The target is the CobQ/CobB/MinD/ParA nucleotide binding domain protein.

Target sequence: MKIAVLSGKGGTGKTTVATSLAQSLPECQYIDCDVEEPNGAIFLNPDLSQKFPVQVLVPQVDDNKCNKCGECAKACQFHAIAVVKNKVLVFPEICHHCGACIIACPREAVSETKRTIGFVETSRRGHFLQGKLNIGEPISVPIIQDLKRRMHEGIPVILDCSPGASCTVVQSIEGCDYCILVTEPTPFGLHDLKIAVQVVKKMGIPFGVVINKATSDNTSIQDCCRESQIEVLLEIPFSKEIAEGYSRGLLPVQNELWKDKFRKLYKEVKKVQA

Starting minibinder sequence: RERREELLEEIRELFRDYREKVRPPFDDLIEVFEDPEDDDDEEAFKEARRALVKRYKELSSPFQFKMLLLRVELRRQ

Backbone model:
């Protein structure tokens, strides 16, 4: 079962929910899909023993064959190629790897070369994965695709998505069986939750909500969920004890009561597969 | 059918909007490169390239987000 954990904004405790869920299960795969700032390793302390480059194909122009006709630039929908005077300029950072420029070239002067945009790191058994985008690279989607190709079969898979509503999030949750939306009881938390719900509904994925840092003030989120027939899977109270554990890298599931609560959360989510 | 045609046109419009918005910094970079004093203005070229990449990053995330949602809906038709 593939479960995506996401939130409408940063700071909701999404990663602590995702890592707590993963740690509560006897066997699972955890994938940190926040490739700009992966942080699940802080809580799970994996042995990251394997590292793989993530490479994409970008155009390369043979000046001997090129007649500067500009057909490659006209074919490129992203302005990653320009032809000026006697030169062809390629902006690999902007390339979307579609190959249209190669097909458009009447001289066969355009070929493909590899560009490393980041890497994926795995634990020895492949039960913990994270990806890292190289500094200055604008596109993370191929790293997410690489991570998703490494999903195991037959065990639970937890994808810890980046915060917000972005292409990275949509790419991460596509093909998942369930989405857990993590929120907190604030006016901005409710607003961002509504946006995340619209995205997940448009993707056609079943979902439920975890309310983190719950207080007596979270009635508007509960009312919104009830009116929209959205299941609230778990409420995690604001607790000095829990917050102090987080500052030391300790998850709530160190406590057997919370471990049982997260296991029950998983059982509730798994019923959707029936 | 009619919904599928609407989605395809939305995709085309999304590409047009993206291309128009990235054009100004793209043209600026080309003008710097065509300056015969490119060696003397290496910092200007580097700054123009960074501006283009920055503009692309600003546009690409919303663009890819909308594009992916449209493709998902199109596949469901």
């Amino acid at each position: 079962m593939k479960i995506a954990v996401l939130s409408g904004k940063g700071g909701t405790g999404k990663t602590t929910v995702a890592t707590s869920l993963a740690q509560s299960l006897p066997e699972c795969q955890y994938i940190d899909c926040d490739v700009e700032e992966p942080n699940g390793a802080i809580f799970l302390n994996p042995d990251l023993s394997q590292k793989f480059p993530v490479q994409v194909l970008v155009p390369q122009v043979d000046d001997n064959k090129c007649n500067k006709c500009g057909e490659c630039a006209k074919a490129c929908q992203f302005h990653a190629i320009a032809v000026v005077k006697n030169k062809v300029l390629v902006f690999p950072e902007i390339c979307h790897h579609c190959g249209a420029c190669i097909i458009a070239c009447p001289r066969e002067a355009v070929s493909e070369t590899k560009r490393t945009i980041g890497f994926v790191e795995t634990s020895r058994r492949g039960h913990f994965l994270q990806g890292k985008l190289n500094i200055g690279e604008p596109i993370s989607v191929p790293i997410i695709q690489d991570l998703k190709r490494r999903m195991h079969e037959g065990i639970p898979v937890i994808l810890d998505c980046s915060p917000g509503a972005s292409c990275t999030v949509v790419q991460s949750i596509e093909g998942c069986d369930y989405c857990i939306l993590v929120t907190e009881p604030t006016p901005f938390g409710l607003h961002d939750l509504k946006i995340a719900v619209q995205v997940v509904k448009k993707m056609g994925i079943p979902f439920g909500v975890v309310i983190n840092k719950a207080t007596s003030d979270n009635t508007s989120i509960q009312d919104c969920c009830r009116e929209s027939q959205i299941e609230v899977l778990l409420e995690i109270p604001f607790s000095k004890e829990i917050a102090e554990g987080y500052s030391r890298g300790l998850l709530p599931v160190q406590n057997e009561l919370w471990k049982d609560k997260f296991r029950k959360l998983y059982k509730e989510v798994k019923k959707v597969q029936a | 059918r009619e919904r599928r045609e609407e989605l395809l046109e939305e995709i085309r419009e999304l590409f047009r909007d993206y291309r128009e918005k990235v054009r100004p910094p793209f043209d600026d970079l080309i003008e710097v490169f065509e300056d015969p004093e490119d060696d003397d203005d290496e910092e200007a070229f580097k700054e123009a390239r960074r501006a283009l990449v920055k503009r692309y990053k600003e546009l690409s995330s919303p663009f890819q987000f909308k594009m992916l949602l449209l493709r998902v809906e199109l596949r469901r038709q």

All structures and binding effects described here are computed, not measured.

Binder F65 lies against target A165, S166, C167, V170 and V199, while binder E73 has no steady contact. What does F65A+E73W do to binding?

Result: It greatly weakens predicted binding, so the starting design remains the parent sequence. The mutant cannot be placed reliably on the target. Losing the ring that fills a largely nonpolar patch is the likelier cause, though W73 may contribute.

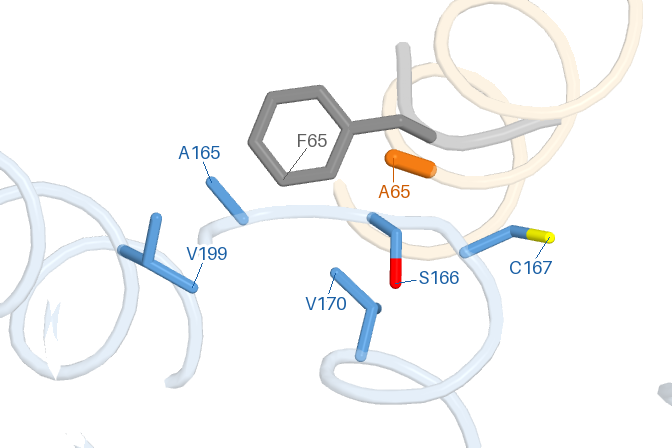
F65A beside target A165, S166, C167, V170 and V199, with the old side chain gray, the new one orange and target residues blue. Throughout, dashed lines are the polar contacts of just the one model drawn; the discussion ignores those that don't recur across predictions.

Binder Y56 contacts target I94, P138 and I139 and hydrogen-bonds to H96; binder F63 touches target F78. What is the expected effect of Y56F+F63Y?

Result: It is expected to diminish binding. No dependable binding arrangement emerges. Removing the hydroxyl at 56 may cost a bond, or adding one at 63 may disturb a nonpolar contact.

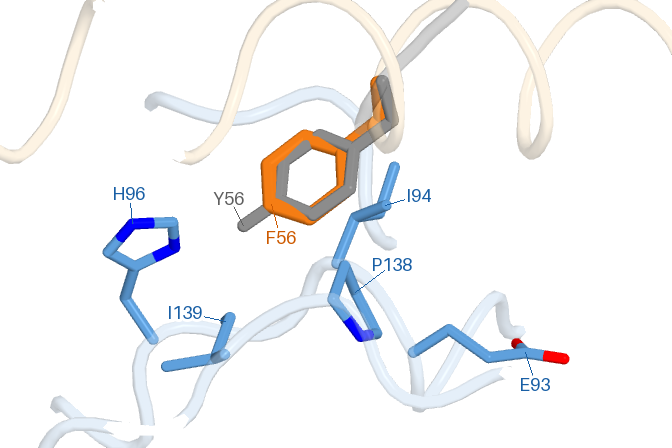
Y56F beside target I94, H96, P138 and I139.

Binder V53 touches target E93, and binder S61 has no lasting partner. Would V53I+S61D strengthen the binder's grip?

Result: Yes, modelled binding strengthens, and this mutant becomes the parent sequence. I53 still touches E93, while D61 meets target S166 and C167 and hydrogen-bonds to the C167 backbone. A carboxylate accepts backbone hydrogen bonds well, which may explain the gain, although neither mutation is tested alone.

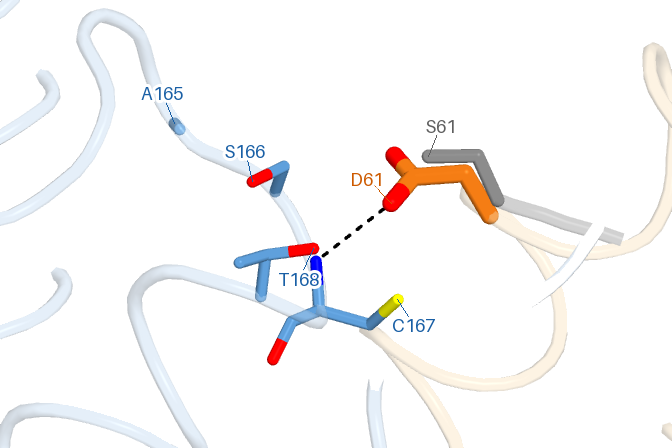
S61D beside target A165, S166, C167 and T168.

Binder F45 rests on target L89, and binder Q64 on target C167. Would F45Y+Q64N be worth keeping?

Result: Yes, predicted binding improves, and both mutations join the parent sequence. Y45 only grazes target L89 and F91, while the shorter N64 retains C167. Binder R19 trades a hydrogen bond to target Q77 for bonds to the C76 and Q77 backbones, and binder E34 leaves target V84. The contacts at the mutated sites do not explain the gain.

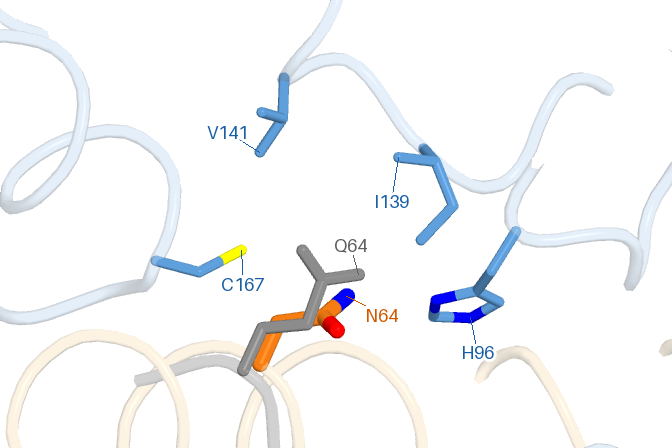
Q64N beside target H96, I139, V141 and C167.

Binder E34 now has no steady contact, and binder Y56 still hydrogen-bonds to target H96. Is E34A+Y56F a gain or a loss?

Result: Seemingly a loss in computed binding. The A34 backbone bonds to target K85, but binder D61 loses target S166. F56 keeps the tyrosine's packing partners without the H96 bond, suggesting that the hydroxyl matters.

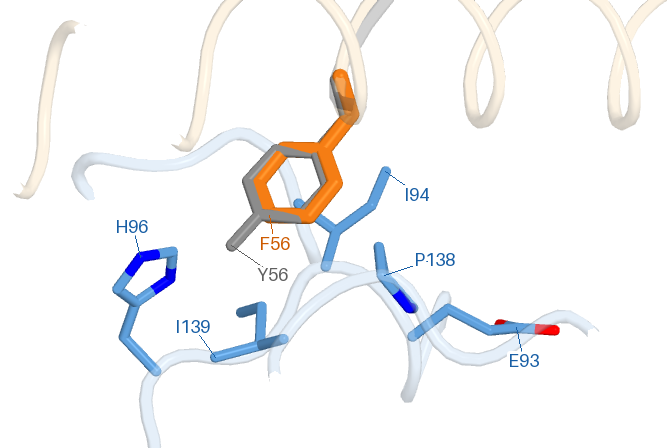
Y56F with target E93, I94, H96, P138 and I139.

Binder F15 covers target Q77 and F78, while binder Y56 sits among target I94, H96, P138 and I139. Does F15L+Y56M favor or disfavor binding?

Result: It strongly disfavors predicted binding. L15 merely brushes its partners, and M56 reaches only target H79 and I94. Binder N64 gains a bond to H96, but binder D61 loses its bond to target C167. Both replacements probably cover the surface less well than the flat rings do.

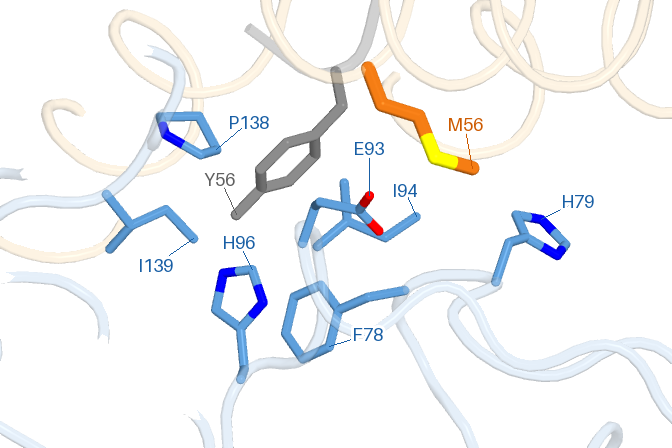
Y56M beside target H79, I94, H96, P138 and I139.

Binder L68 touches target C167 and V170, and binder Y56 bonds to target H96. What does Y56F+L68G do to binding?

Result: It weakens modelled binding. F56 again packs without the hydrogen bond, and G68 scarcely reaches V170. Glycine removes nonpolar surface and tends to loosen helices, so either mutation could be responsible.

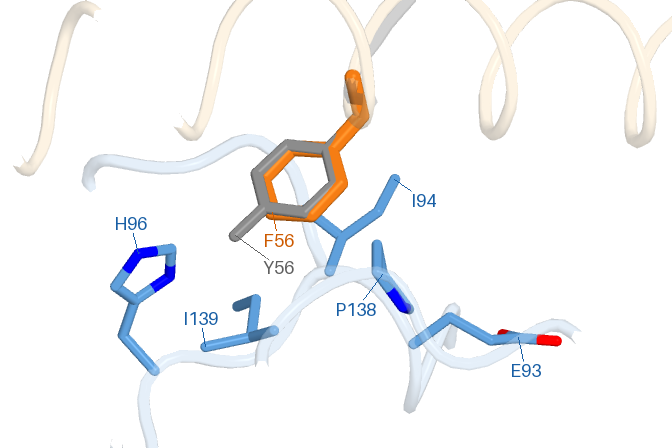
Y56F near target I94, H96, P138 and I139.

Binder F33 contacts target V84, K87 and L89, and its backbone bonds to K85; binder F65 spans target A165, S166, C167, V170 and V199. What effect is expected from F33Y+F65Y?

Result: It is expected to diminish binding sharply. Y33 only skims V84 and L89, Y65 loses V199, and binder Y18 and R19 each lose a bond to the target backbone. These largely nonpolar sites may accommodate added hydroxyls poorly.

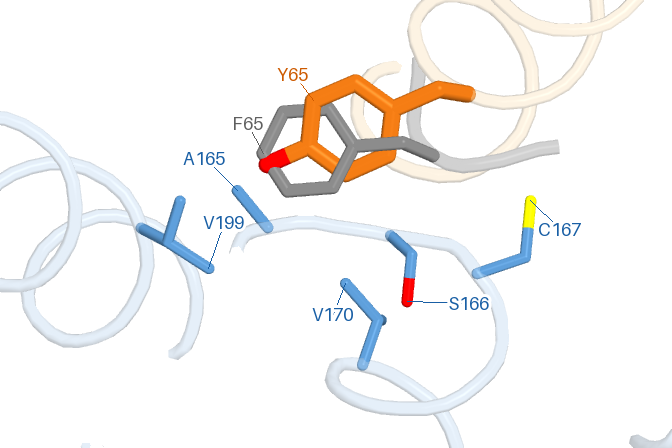
F65Y beside target A165, S166, C167, V170 and V199.

Binder V22 touches target H79, and binder I30 touches target V84. Would V22I+I30L tighten the grip?

Result: Yes, predicted binding strengthens, making this the new parent sequence. I22 stays on H79, while L30 lightly touches target A82 and V84. Binder K57 gains a bond to the target G136 backbone as binder R19 loses its bond to target C76. A subtle change in fit is plausible, but the contacts give no clear cause.

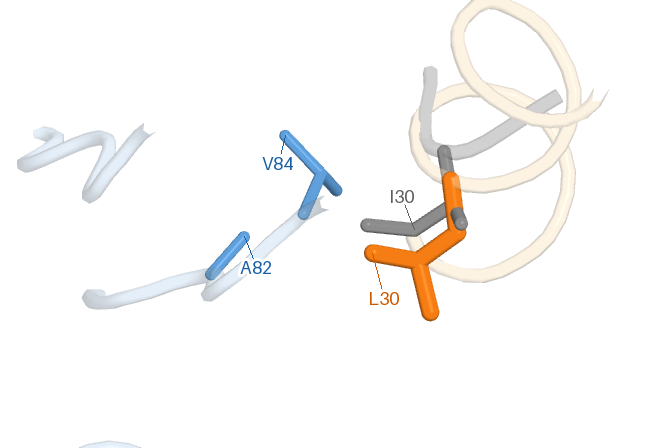
I30L beside target A82 and V84.

Binder F26 lies on target H79, I81 and A82; binder R49 touches target F91 and forms a salt bridge with E93. If adopted, would F26V+R49Y be worth keeping?

Result: No, computed binding declines. V26 hardly reaches H79. Y49 keeps both partners but replaces the salt bridge with a hydrogen bond. Lost bulk and lost charge pairing could each contribute.

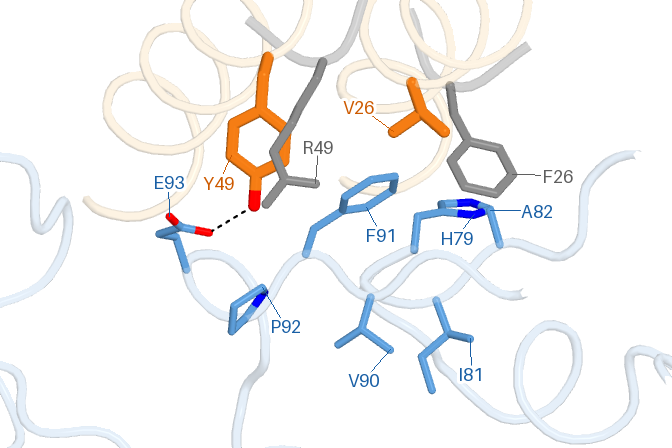
R49Y and F26V beside target H79, I81, A82, F91 and E93.

Binder I22 contacts target H79, and binder L69 contacts target V170 and M203. Is I22N+L69F a gain or a loss?

Result: Seemingly a large loss in predicted binding. The mutant's placement is too uncertain to assign contacts. Asparagine may be too polar at 22, or phenylalanine too bulky at 69.

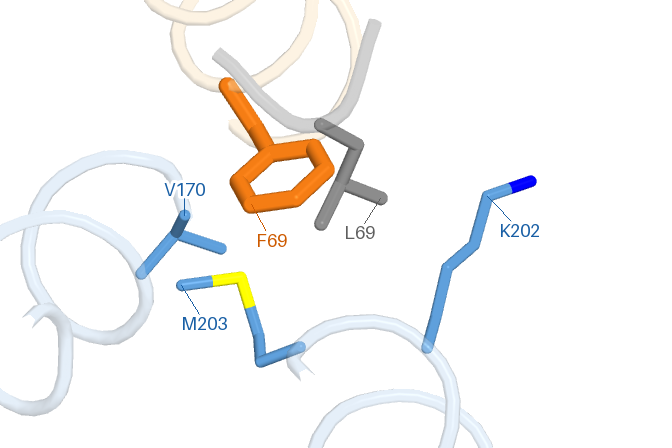
L69F, laid onto the earlier design's pose, beside target V170, K202 and M203.

Binder F26 meets target H79, I81 and A82, while binder F33 meets target V84 and L89. Does F26V+F33Y favor or disfavor binding?

Result: It heavily disfavors modelled binding. V26 retains only H79. Y33 keeps L89 and hydrogen-bonds to target K87 but leaves V84. The new bond apparently cannot offset the lost nonpolar packing.

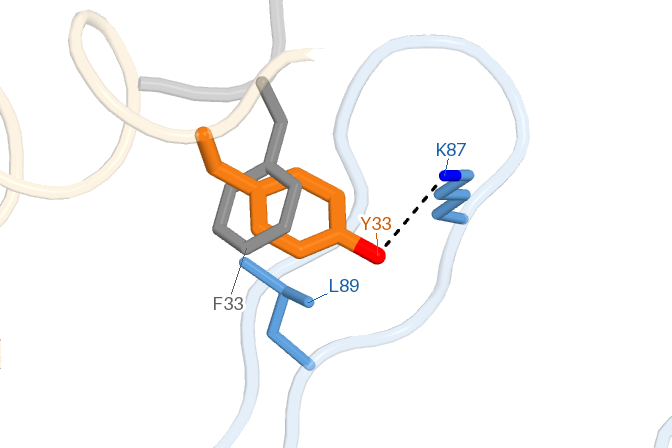
F33Y beside target K87 and L89, with the old binder laid onto the new pose.

Binder F33 rests on target V84 and L89, and binder L69 on target V170 and M203. What does F33V+L69N do to binding?

Result: It weakens predicted binding. V33 keeps both partners and adds target K87, whereas N69 only grazes target K202. Losing leucine's hydrophobic contacts seems the likelier cause, though valine also offers less surface than phenylalanine.

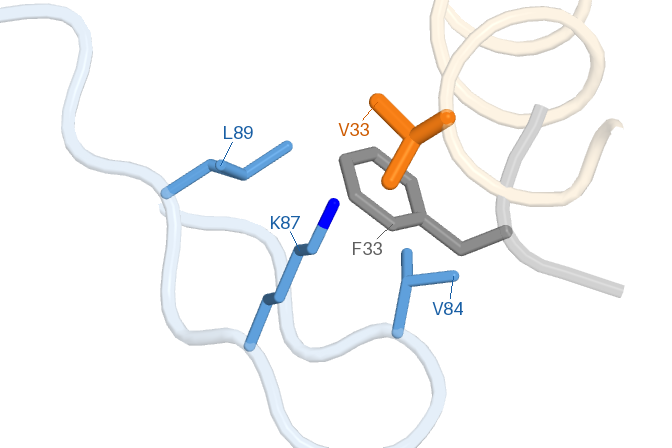
F33V beside target V84, K87 and L89.

Binder Y18 packs against target F78 and bonds to its backbone; binder L29 touches target F91. What is the expected effect of Y18K+L29F?

Result: It is expected to diminish binding greatly. K18 bonds to the target Q77 backbone instead, F29 finds no steady partner, and binder F15 also loses F78. Poorer packing around F78 and F91 probably accounts for the drop.

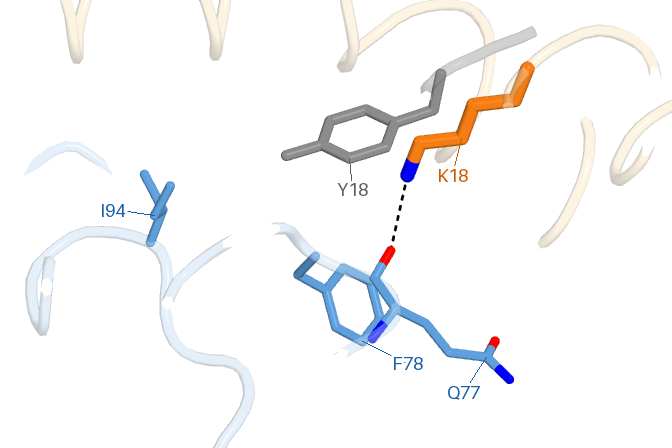
Y18K beside target Q77, F78 and I94.

The best design carries V22I+I30L+F45Y+V53I+S61D+Q64N and is predicted to bind far better than the start, with a confidently modelled interface.

Final sequence: RERREELLEEIRELFRDYREKIRPPFDDLLEVFEDPEDDDDEEAYKEARRALIKRYKELSDPFNFKMLLLRVELRRQ

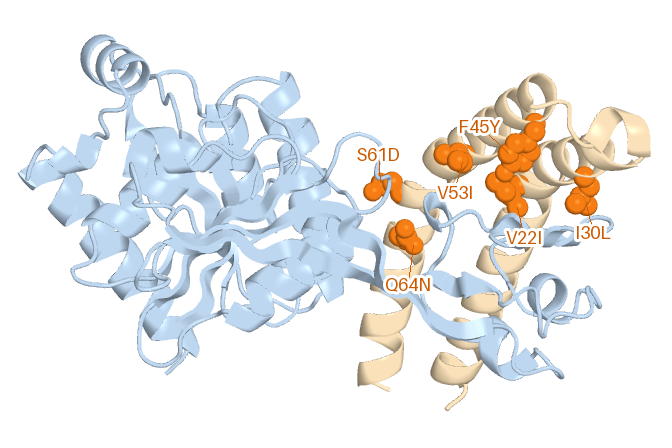
The final complex, with the target pale blue, the binder pale orange and side chains that differ from the start as orange spheres.

Because the mutations come in pairs, preferences at single positions are inferences. On the binder's first helix, the predictions favor aromatic F15 and Y18 against target F78, a branched nonpolar residue at 22 against target H79, and phenylalanines at 26 and 33 over target I81, A82, V84 and L89.

On the second helix, they favor arginine at 49 paired with target E93, tyrosine at 56 bonded to target H96, and aspartate at 61 bonded to the target C167 backbone. Binder F65, L68 and L69 supply hydrophobic cover around target V170.

The predictions disfavor shrinking the contacting rings, removing the hydroxyl at binder position 56, adding one at 33 or 65, and putting polar residues at 22 or 69. Extra bulk at 29 or 69 also appears only in mutants predicted to bind much more weakly.